# Substitutions in a nanobody modelled against a Methylococcales anti-sigma factor antagonist

An arginine on a loop, just past a largely nonpolar stretch of helix, marked the site examined here on an anti-sigma factor antagonist from Methylococcales. The binder was a 112-residue nanobody (VHH). All structures and binding effects below were computed, and none was measured.

Target sequence: MGNAYESKRKQKETKMKFDERQEQKTIVIRPLEKRLDSYVAEELKVHMKNIVRNGHLHIVLDLSDVEFVDSSGLGAIIATLTALRPQGRLMVCGVSDNVLALFRLTRMDRLIPVMGDTDEALRAMSSE

Starting nanobody sequence: EVQLVESGGGLVQAGGSLRLSCVASGINIGDYLLAWYRQPPGNERDWVATIFLGFIDYADSVKGRFTVSRDNAKNTLYLQMNSLEPEDTATYYCWDYEHNIWGQGTLVTVSS

The predicted pose of the binder on its target:
């Protein structure tokens, strides 16, 4: 068992892992992180803005591995929204109960369609 | 009906300051995601800054020089622009994300 001092020695990871795939006009981005927090939020923001700069206008953010989002992680998602508008769209899917509660508390569910899974999100993208 | 009306643009010398206003009607400005965009002459609209609840973000080109704020009692969004440069010359728009509504714009001209 590590002591409490050892657990705080976890160093900031500056490199996130993503699973990404293109489905027609839509790119599906799945962060392979359990937490979207201050450790990763800036890297997430930069990554998503680069996707938009590369011409991807329809993005599905698959949060299936994500169990926790704080204000830094939420900020990265908001930055993606505004980078895409007026011409692009963002949807999220795979949102856990804890993260969905955060989205409702912050009214993010009013701004971003929340889908059950990637198939639902992809169908919604193609119908609109 | 949501409406956004920008004002406060004008001619200013490089290094100067201006404060732009965006008066909203039909929404409570504190409840919605709002943004400032600018359109330089002959160019596309570029994102400048976003505010939503306690979250504020800026384009790299304006960080440290521009500040977004709001006054809920006046239902007004502000953009304080300091240390202006000629490349800041543009028509500035406020934008309501949820309704996809733009104001008419206010022209800022920065002379050298």
């Amino acid at each position: 068992m590590g002591n409490a001092y050892e657990s705080k020695r976890k160093q900031k990871e500056t490199k996130m892992k993503f699973d990404e795939r293109q489905e027609q006009k839509t790119i599906v981005i799945r962060p392979l992180e359990k937490r979207l927090d201050s450790y990763v939020a800036e890297e997430l923001k930069v990554h998503m803005k680069n996707i938009v700069r590369n011409g991807h206008l329809h993005i599905v953010l698959d949060l299936s591995d994500v169990e926790f989002v704080d204000s830094s992680g939420l900020g990265a998602i908001i930055a993606t929204l505004t980078a895409l508008r007026p011409q692009g769209r963002l949807m999220v899917c795979g949102v856990s109960d804890n993260v969905l509660a955060l989205f409702r508390l912050t009214r993010m569910d009013r701004l971003i369609p929340v889908m059950g899974d990637t198939d639902e999100a992809l169908r919604a993208m193609s119908s609109e | 009906e949501v409406q956004l009306v920008e004002s406060g643009g004008g001619l200013v010398q490089a290094g100067g300051s201006l404060r732009l206003s965006c008066v909203a009607s039909g929404i409570n400005i504190g409840d919605y995601l709002l943004a400032w965009y600018r359109q330089p002459p002959g160019n596309e609209r570029d994102w400048v800054a976003t505010i939503f609840l306690g979250f504020i973000d800026y384009a790299d080109s304006v960080k440290g020089r521009f500040t977004v704020s709001r006054d809920n009692a006046k239902n007004t969004l502000y953009l304080q622009m300091n240390s202006l440069e000629p490349e800041d010359t543009a028509t500035y728009y406020c934008w309501d994300y949820e309704h996809n509504i733009w104001g008419q714009g206010t022209l800022v001209t920065v002379s050298s």

Residues were numbered sequentially along each chain, without an antibody numbering scheme. Each mutant was made from, and compared with, the best design so far, initially the starting nanobody, which could not be placed reliably on the target.

## W95D/Y97L

W95D/Y97L, in CDR3, was predicted to make the nanobody a tighter binder and was carried forward. A defined complex emerged, in which binder D95 formed a salt bridge with target R85 and binder L97 rested against target L81 and R85. Arginine offers both a charged tip and an aliphatic stem, which plausibly suited this pair, although neither substitution was tested alone.

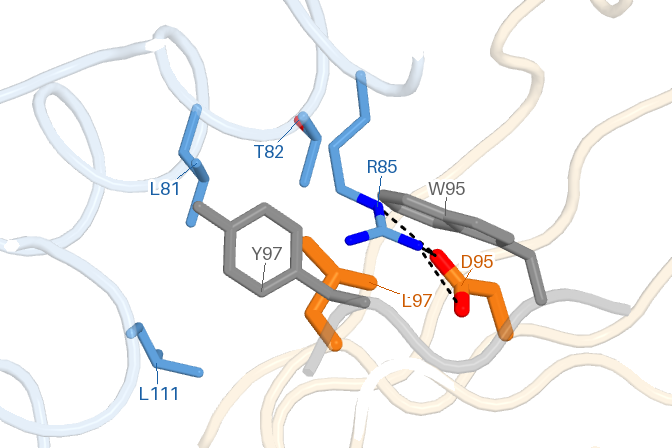
W95D/Y97L near target L81, T82, R85 and L111, with old side chains gray, new ones orange and target residues blue. Dashes in these pictures mark polar contacts in a single prediction; a bond that most other predictions lack is treated as absent in the text.

## Y32Q/D57F

Owing to Y32Q/D57F, the modelled complex weakened, and the mutant was discarded. In CDR1, Y32 had lain against target R107, while D57 in CDR2 had formed salt bridges with target K45 and K49. The mutant had no reliable placement. Phenylalanine cannot form those bridges, but losing the tyrosine may also have mattered.

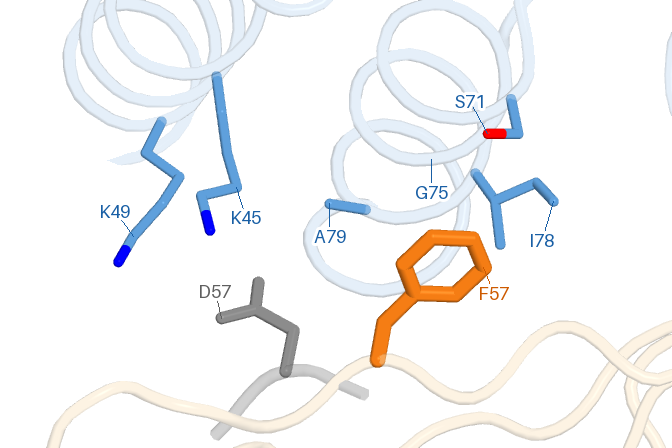
D57F with target K45, K49 and nearby helical residues.

## F52V/D57S

For predicted binding, F52V/D57S was detrimental and was not kept. In CDR2, F52 had contacted target I78. Valine offered less nonpolar surface, and serine removed the charge facing the target lysines. Either loss could explain why the binding mode became uncertain.

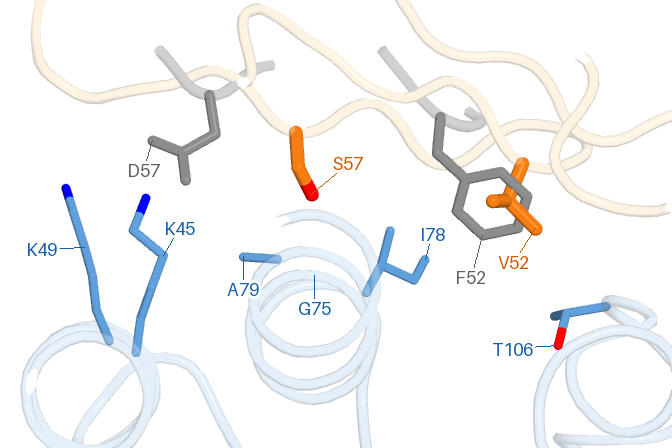
F52V/D57S with target K45, K49, I78 and T106.

## D57Q/Y58N

Under D57Q/Y58N, the computed interface became weaker, and the pair was dropped. No dependable arrangement of the chains remained. Binder Y58 had made no persistent target contact, so the lost D57 charge was the more direct explanation, although the tyrosine might have supported CDR2 itself.

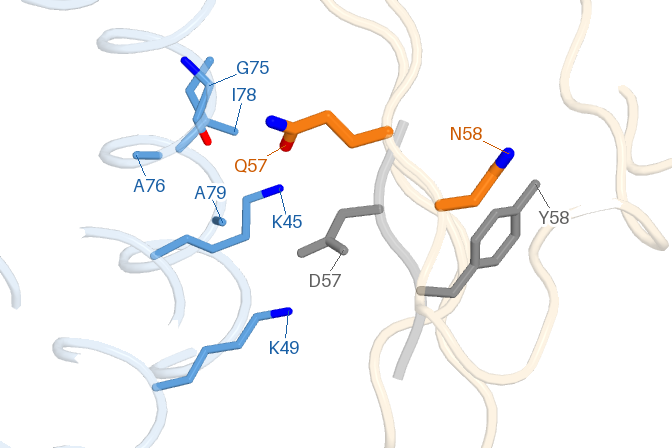
D57Q/Y58N with target K45, K49, I78 and A79.

## D31S/N100E

When the binder took on D31S/N100E, its predicted engagement was preserved, and the best design so far stayed unchanged. Binder residue 31 only grazed target R107, whether aspartate or serine. In CDR3, N100 had hydrogen-bonded to target R85, whereas E100 hardly reached it, so the added charge produced no salt bridge.

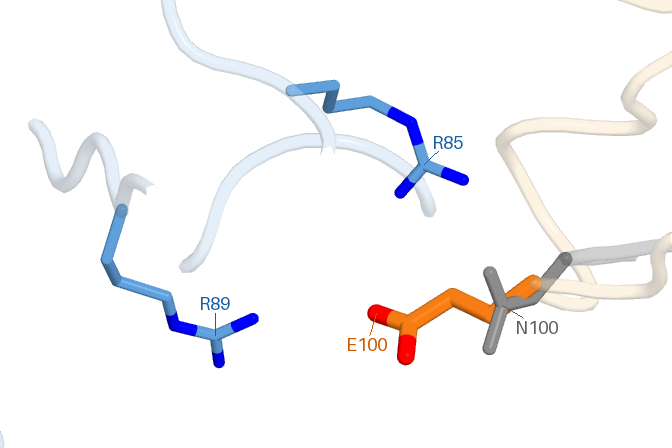
N100E with target R85 and R89.

## D57E/E98Y

D57E/E98Y was predicted to give a looser binder and was set aside. In CDR3, E98 had formed salt bridges with target R107 and R110 and leaned on R110 and L111. The mutant could not be positioned with confidence. Tyrosine removed an acid from a basic patch, while the longer glutamate at binder position 57 may have fitted poorly despite retaining its charge.

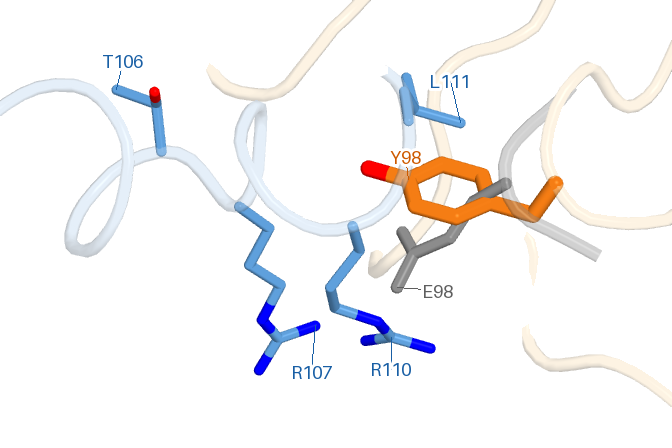
E98Y with target T106, R107, R110 and L111.

## Y32R/F55W

With Y32R/F55W, the modelled complex stayed about as stable as before, and the pair was not adopted. In CDR2, F55 had contacted target G75, and tryptophan also reached I78 and A79. Binder R32, however, put a positive charge close to target R107. Added packing and repulsion may have offset each other.

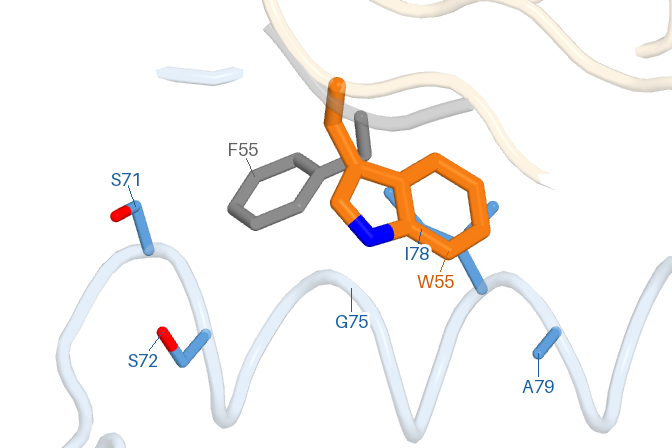
F55W with target S71, S72, G75, I78 and A79.

## L97Y/N100I

As far as predicted binding went, L97Y/N100I was beneficial, and both substitutions were retained. The restored binder Y97 kept leucine's contacts with target L81 and R85, reached L111 and hydrogen-bonded to T82. Binder I100 gave up the hydrogen bond to R85 and made no lasting contact, while binder F52 gained target M108. The contacts pointed to tyrosine, which combines a broad ring with a polar tip, but its contribution was not isolated.

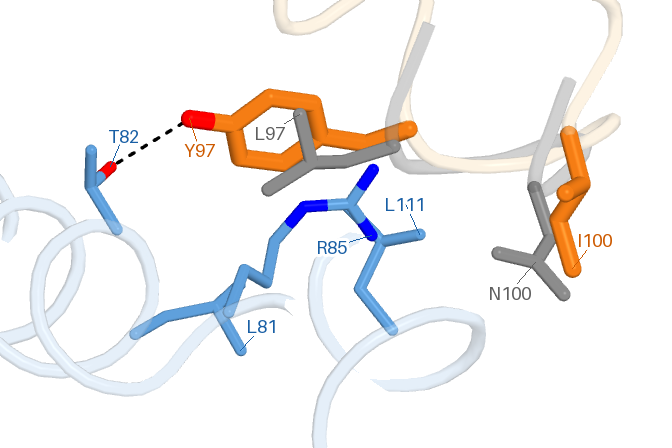
L97Y/N100I with target L81, T82, R85 and L111.

## T50Q

Under T50Q, the computed interface became much weaker, so threonine stayed. This CDR2 residue had only brushed target I78 and T82. Glutamine pressed against T82 and hydrogen-bonded to it, but binder F55 lost target G75 and binder E98 lost its salt bridge with target R110. The longer side chain may have displaced the wider interface, at a cost exceeding the local gain.

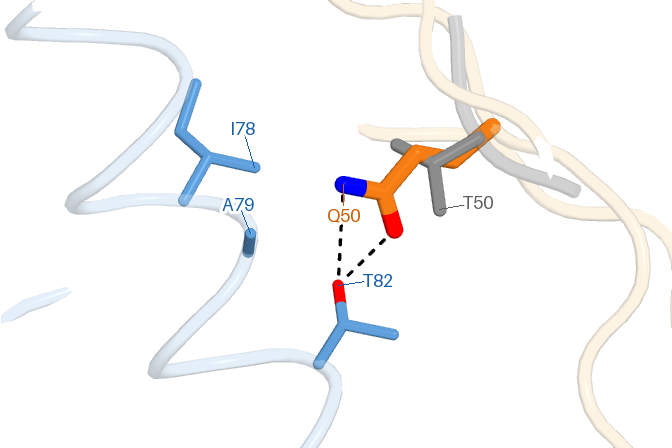
T50Q with target I78, A79 and T82.

## F55Y/D57Y

Once the binder carried F55Y/D57Y, its predicted engagement was severely impaired, and the mutant was rejected. Binder F55 had covered target S71, S72, L74 and G75, and binder D57 had paired with target K45. No trustworthy placement remained, possibly because the pair removed a salt bridge while adding bulk beside the helix.

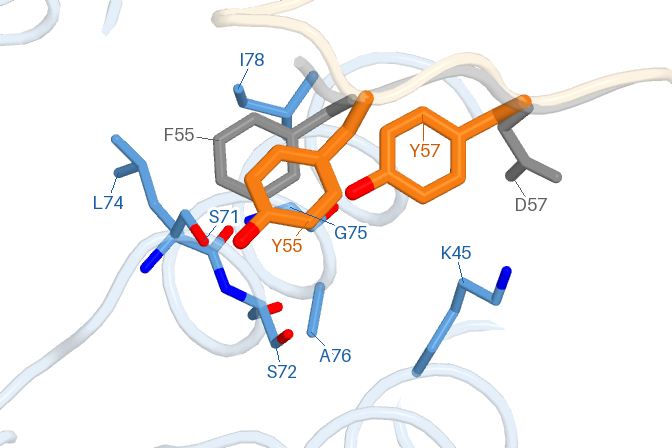
F55Y/D57Y laid onto the earlier design's pose, with target K45, S71, S72, L74 and G75.

## F55I

F55I was predicted to tighten binding and was carried forward. Binder I55 kept the contacts with target S71 and L74 and exchanged those with S72 and G75 for one with I78. A compact, branched side chain probably fitted the aliphatic L74 and I78 better than a flat ring did.

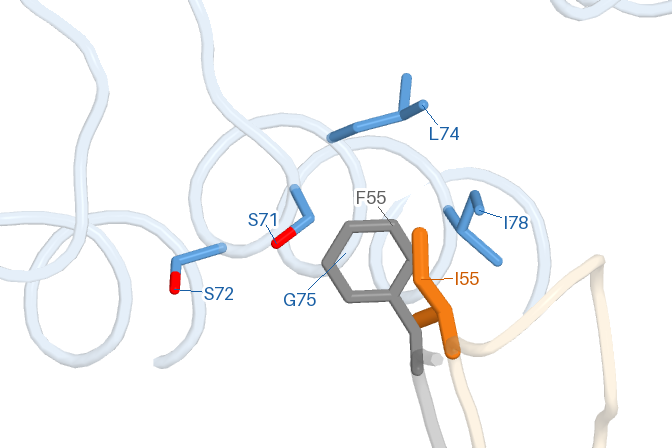
F55I with target S71, S72, L74, G75 and I78.

## L53Q

After L53Q, the modelled complex held about as well as before, and leucine was retained. In CDR2, L53 had rested on target T106, which glutamine only skimmed. That contact therefore appeared to contribute little.

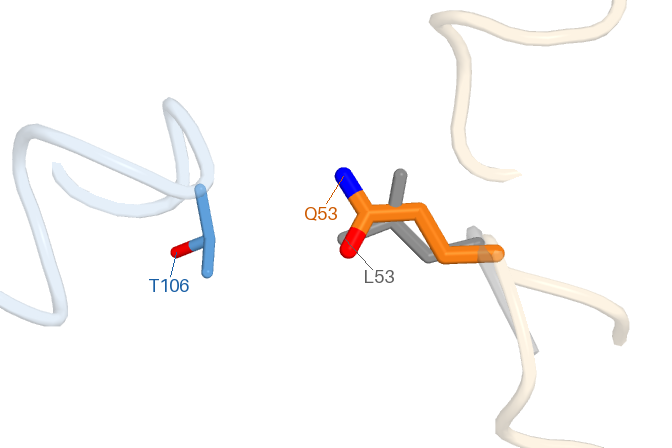
L53Q with target T106.

## I55F/Y97Q

For computed binding, I55F/Y97Q was strongly detrimental and was discarded. Binder Y97 had contacted target L81, T82, R85 and L111, with a hydrogen bond to T82 and a backbone hydrogen bond to R85. Glutamine made only a hydrogen bond to R85. Binder F55 lay on target G75, I78 and A79, leaving S71 and L74. New contacts from binder D31, L33 and Y37 to target R107, M108 and T82, respectively, evidently did not compensate.

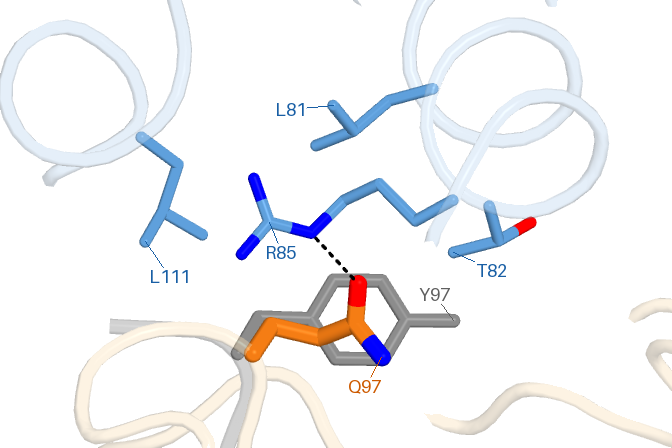
Y97Q with target L81, T82, R85 and L111.

## Y32H

Under Y32H, the predicted interface became stronger, and histidine was adopted. Binder Y32 had by then been in only marginal contact with target R107 and R110, and H32 made no steady contact. Its neighbour D31, however, gained a salt bridge with R107. The benefit was probably indirect, perhaps through an adjustment of CDR1.

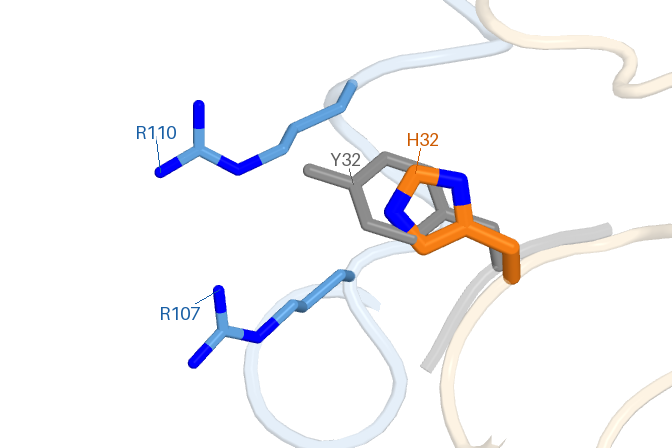
Y32H with target R107 and R110.

## Y97D

When the binder took on Y97D, its expected engagement was greatly impaired, so tyrosine stayed. Y97 had lain against target T82, R85 and L111 and hydrogen-bonded to the first two, whereas the mutant had no well-defined binding mode. This single substitution suggested that an acid near R85 could not replace the ring on a partly nonpolar surface.

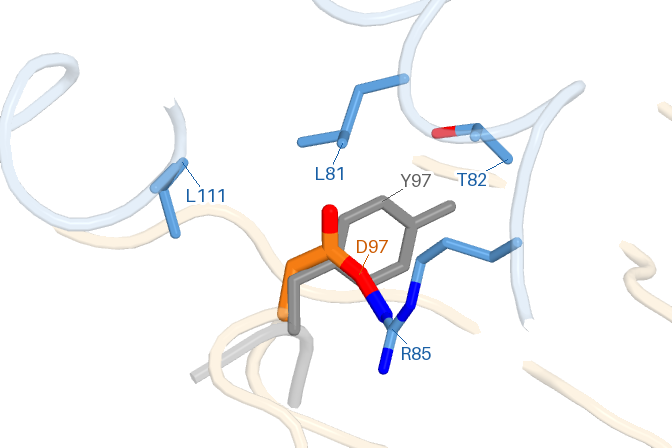
Y97D with target L81, T82, R85 and L111.

## D31S/Y97Q

D31S/Y97Q was predicted to make a far looser binder and was not kept. Binder S31 lost the salt bridge with target R107. Binder Q97 contacted and hydrogen-bonded to target R85 but no longer engaged T82 or L111. Elsewhere, binder I55 traded target I78 for G75, and binder T50 and D57 gained target T82 and K49, respectively. Although D31S had been tolerated earlier, that was before its salt bridge formed, so both substitutions may have contributed.

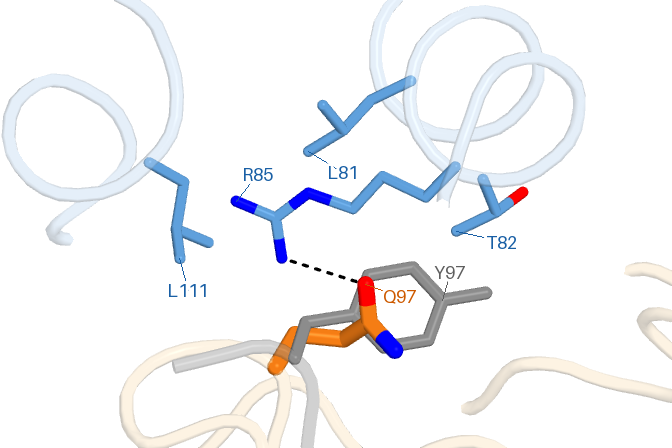
Y97Q beside target L81, T82, R85 and L111.

## G54V

With G54V, the modelled complex remained about as stable, and the substitution was not adopted. Neither glycine nor valine at this CDR2 position made sustained contact with the target, consistent with room for a side chain that had nothing to engage.

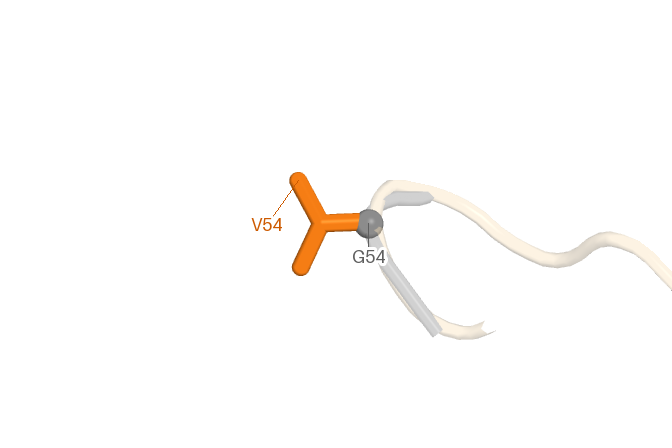
G54V, with no target residue close enough to be drawn.

## The final design and what the target favored

The best design overall came from the Y32H mutant and carried Y32H/F55I/W95D/N100I relative to the start. It was predicted to bind far better than the starting nanobody, with a confidently modelled interface.

Final nanobody sequence: EVQLVESGGGLVQAGGSLRLSCVASGINIGDHLLAWYRQPPGNERDWVATIFLGIIDYADSVKGRFTVSRDNAKNTLYLQMNSLEPEDTATYYCDDYEHIIWGQGTLVTVSS

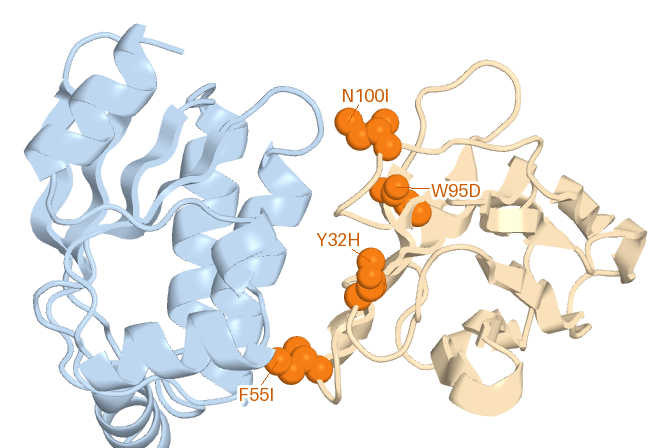
The whole final complex, with the target pale blue, the binder pale orange and side chains that differ from the start as orange spheres.

The predictions favored a nonpolar centre. Binder F52 covered target L74, I78, T106 and M108, accompanied by binder L33 on target I78 and L111 and framework W47 on target T82. At binder position 55, isoleucine was preferred to phenylalanine. Position 97 favored tyrosine, which spanned target T82, R85 and L111 while making hydrogen bonds.

Around this centre, the predictions favored acids facing basic residues: binder D31 with target R107, D57 with K45 and D95 with R85. Every mutant replacing D57 fared worse, as did those replacing F52 or E98 (which finally lay against target L111), although each carried a second substitution. Binder positions 53 and 54 tolerated the changes tried, and position 32 favored histidine without needing a direct contact. The predictions argued against glutamine or aspartate at position 97, and against lengthening T50 to glutamine, even for the sake of a new hydrogen bond.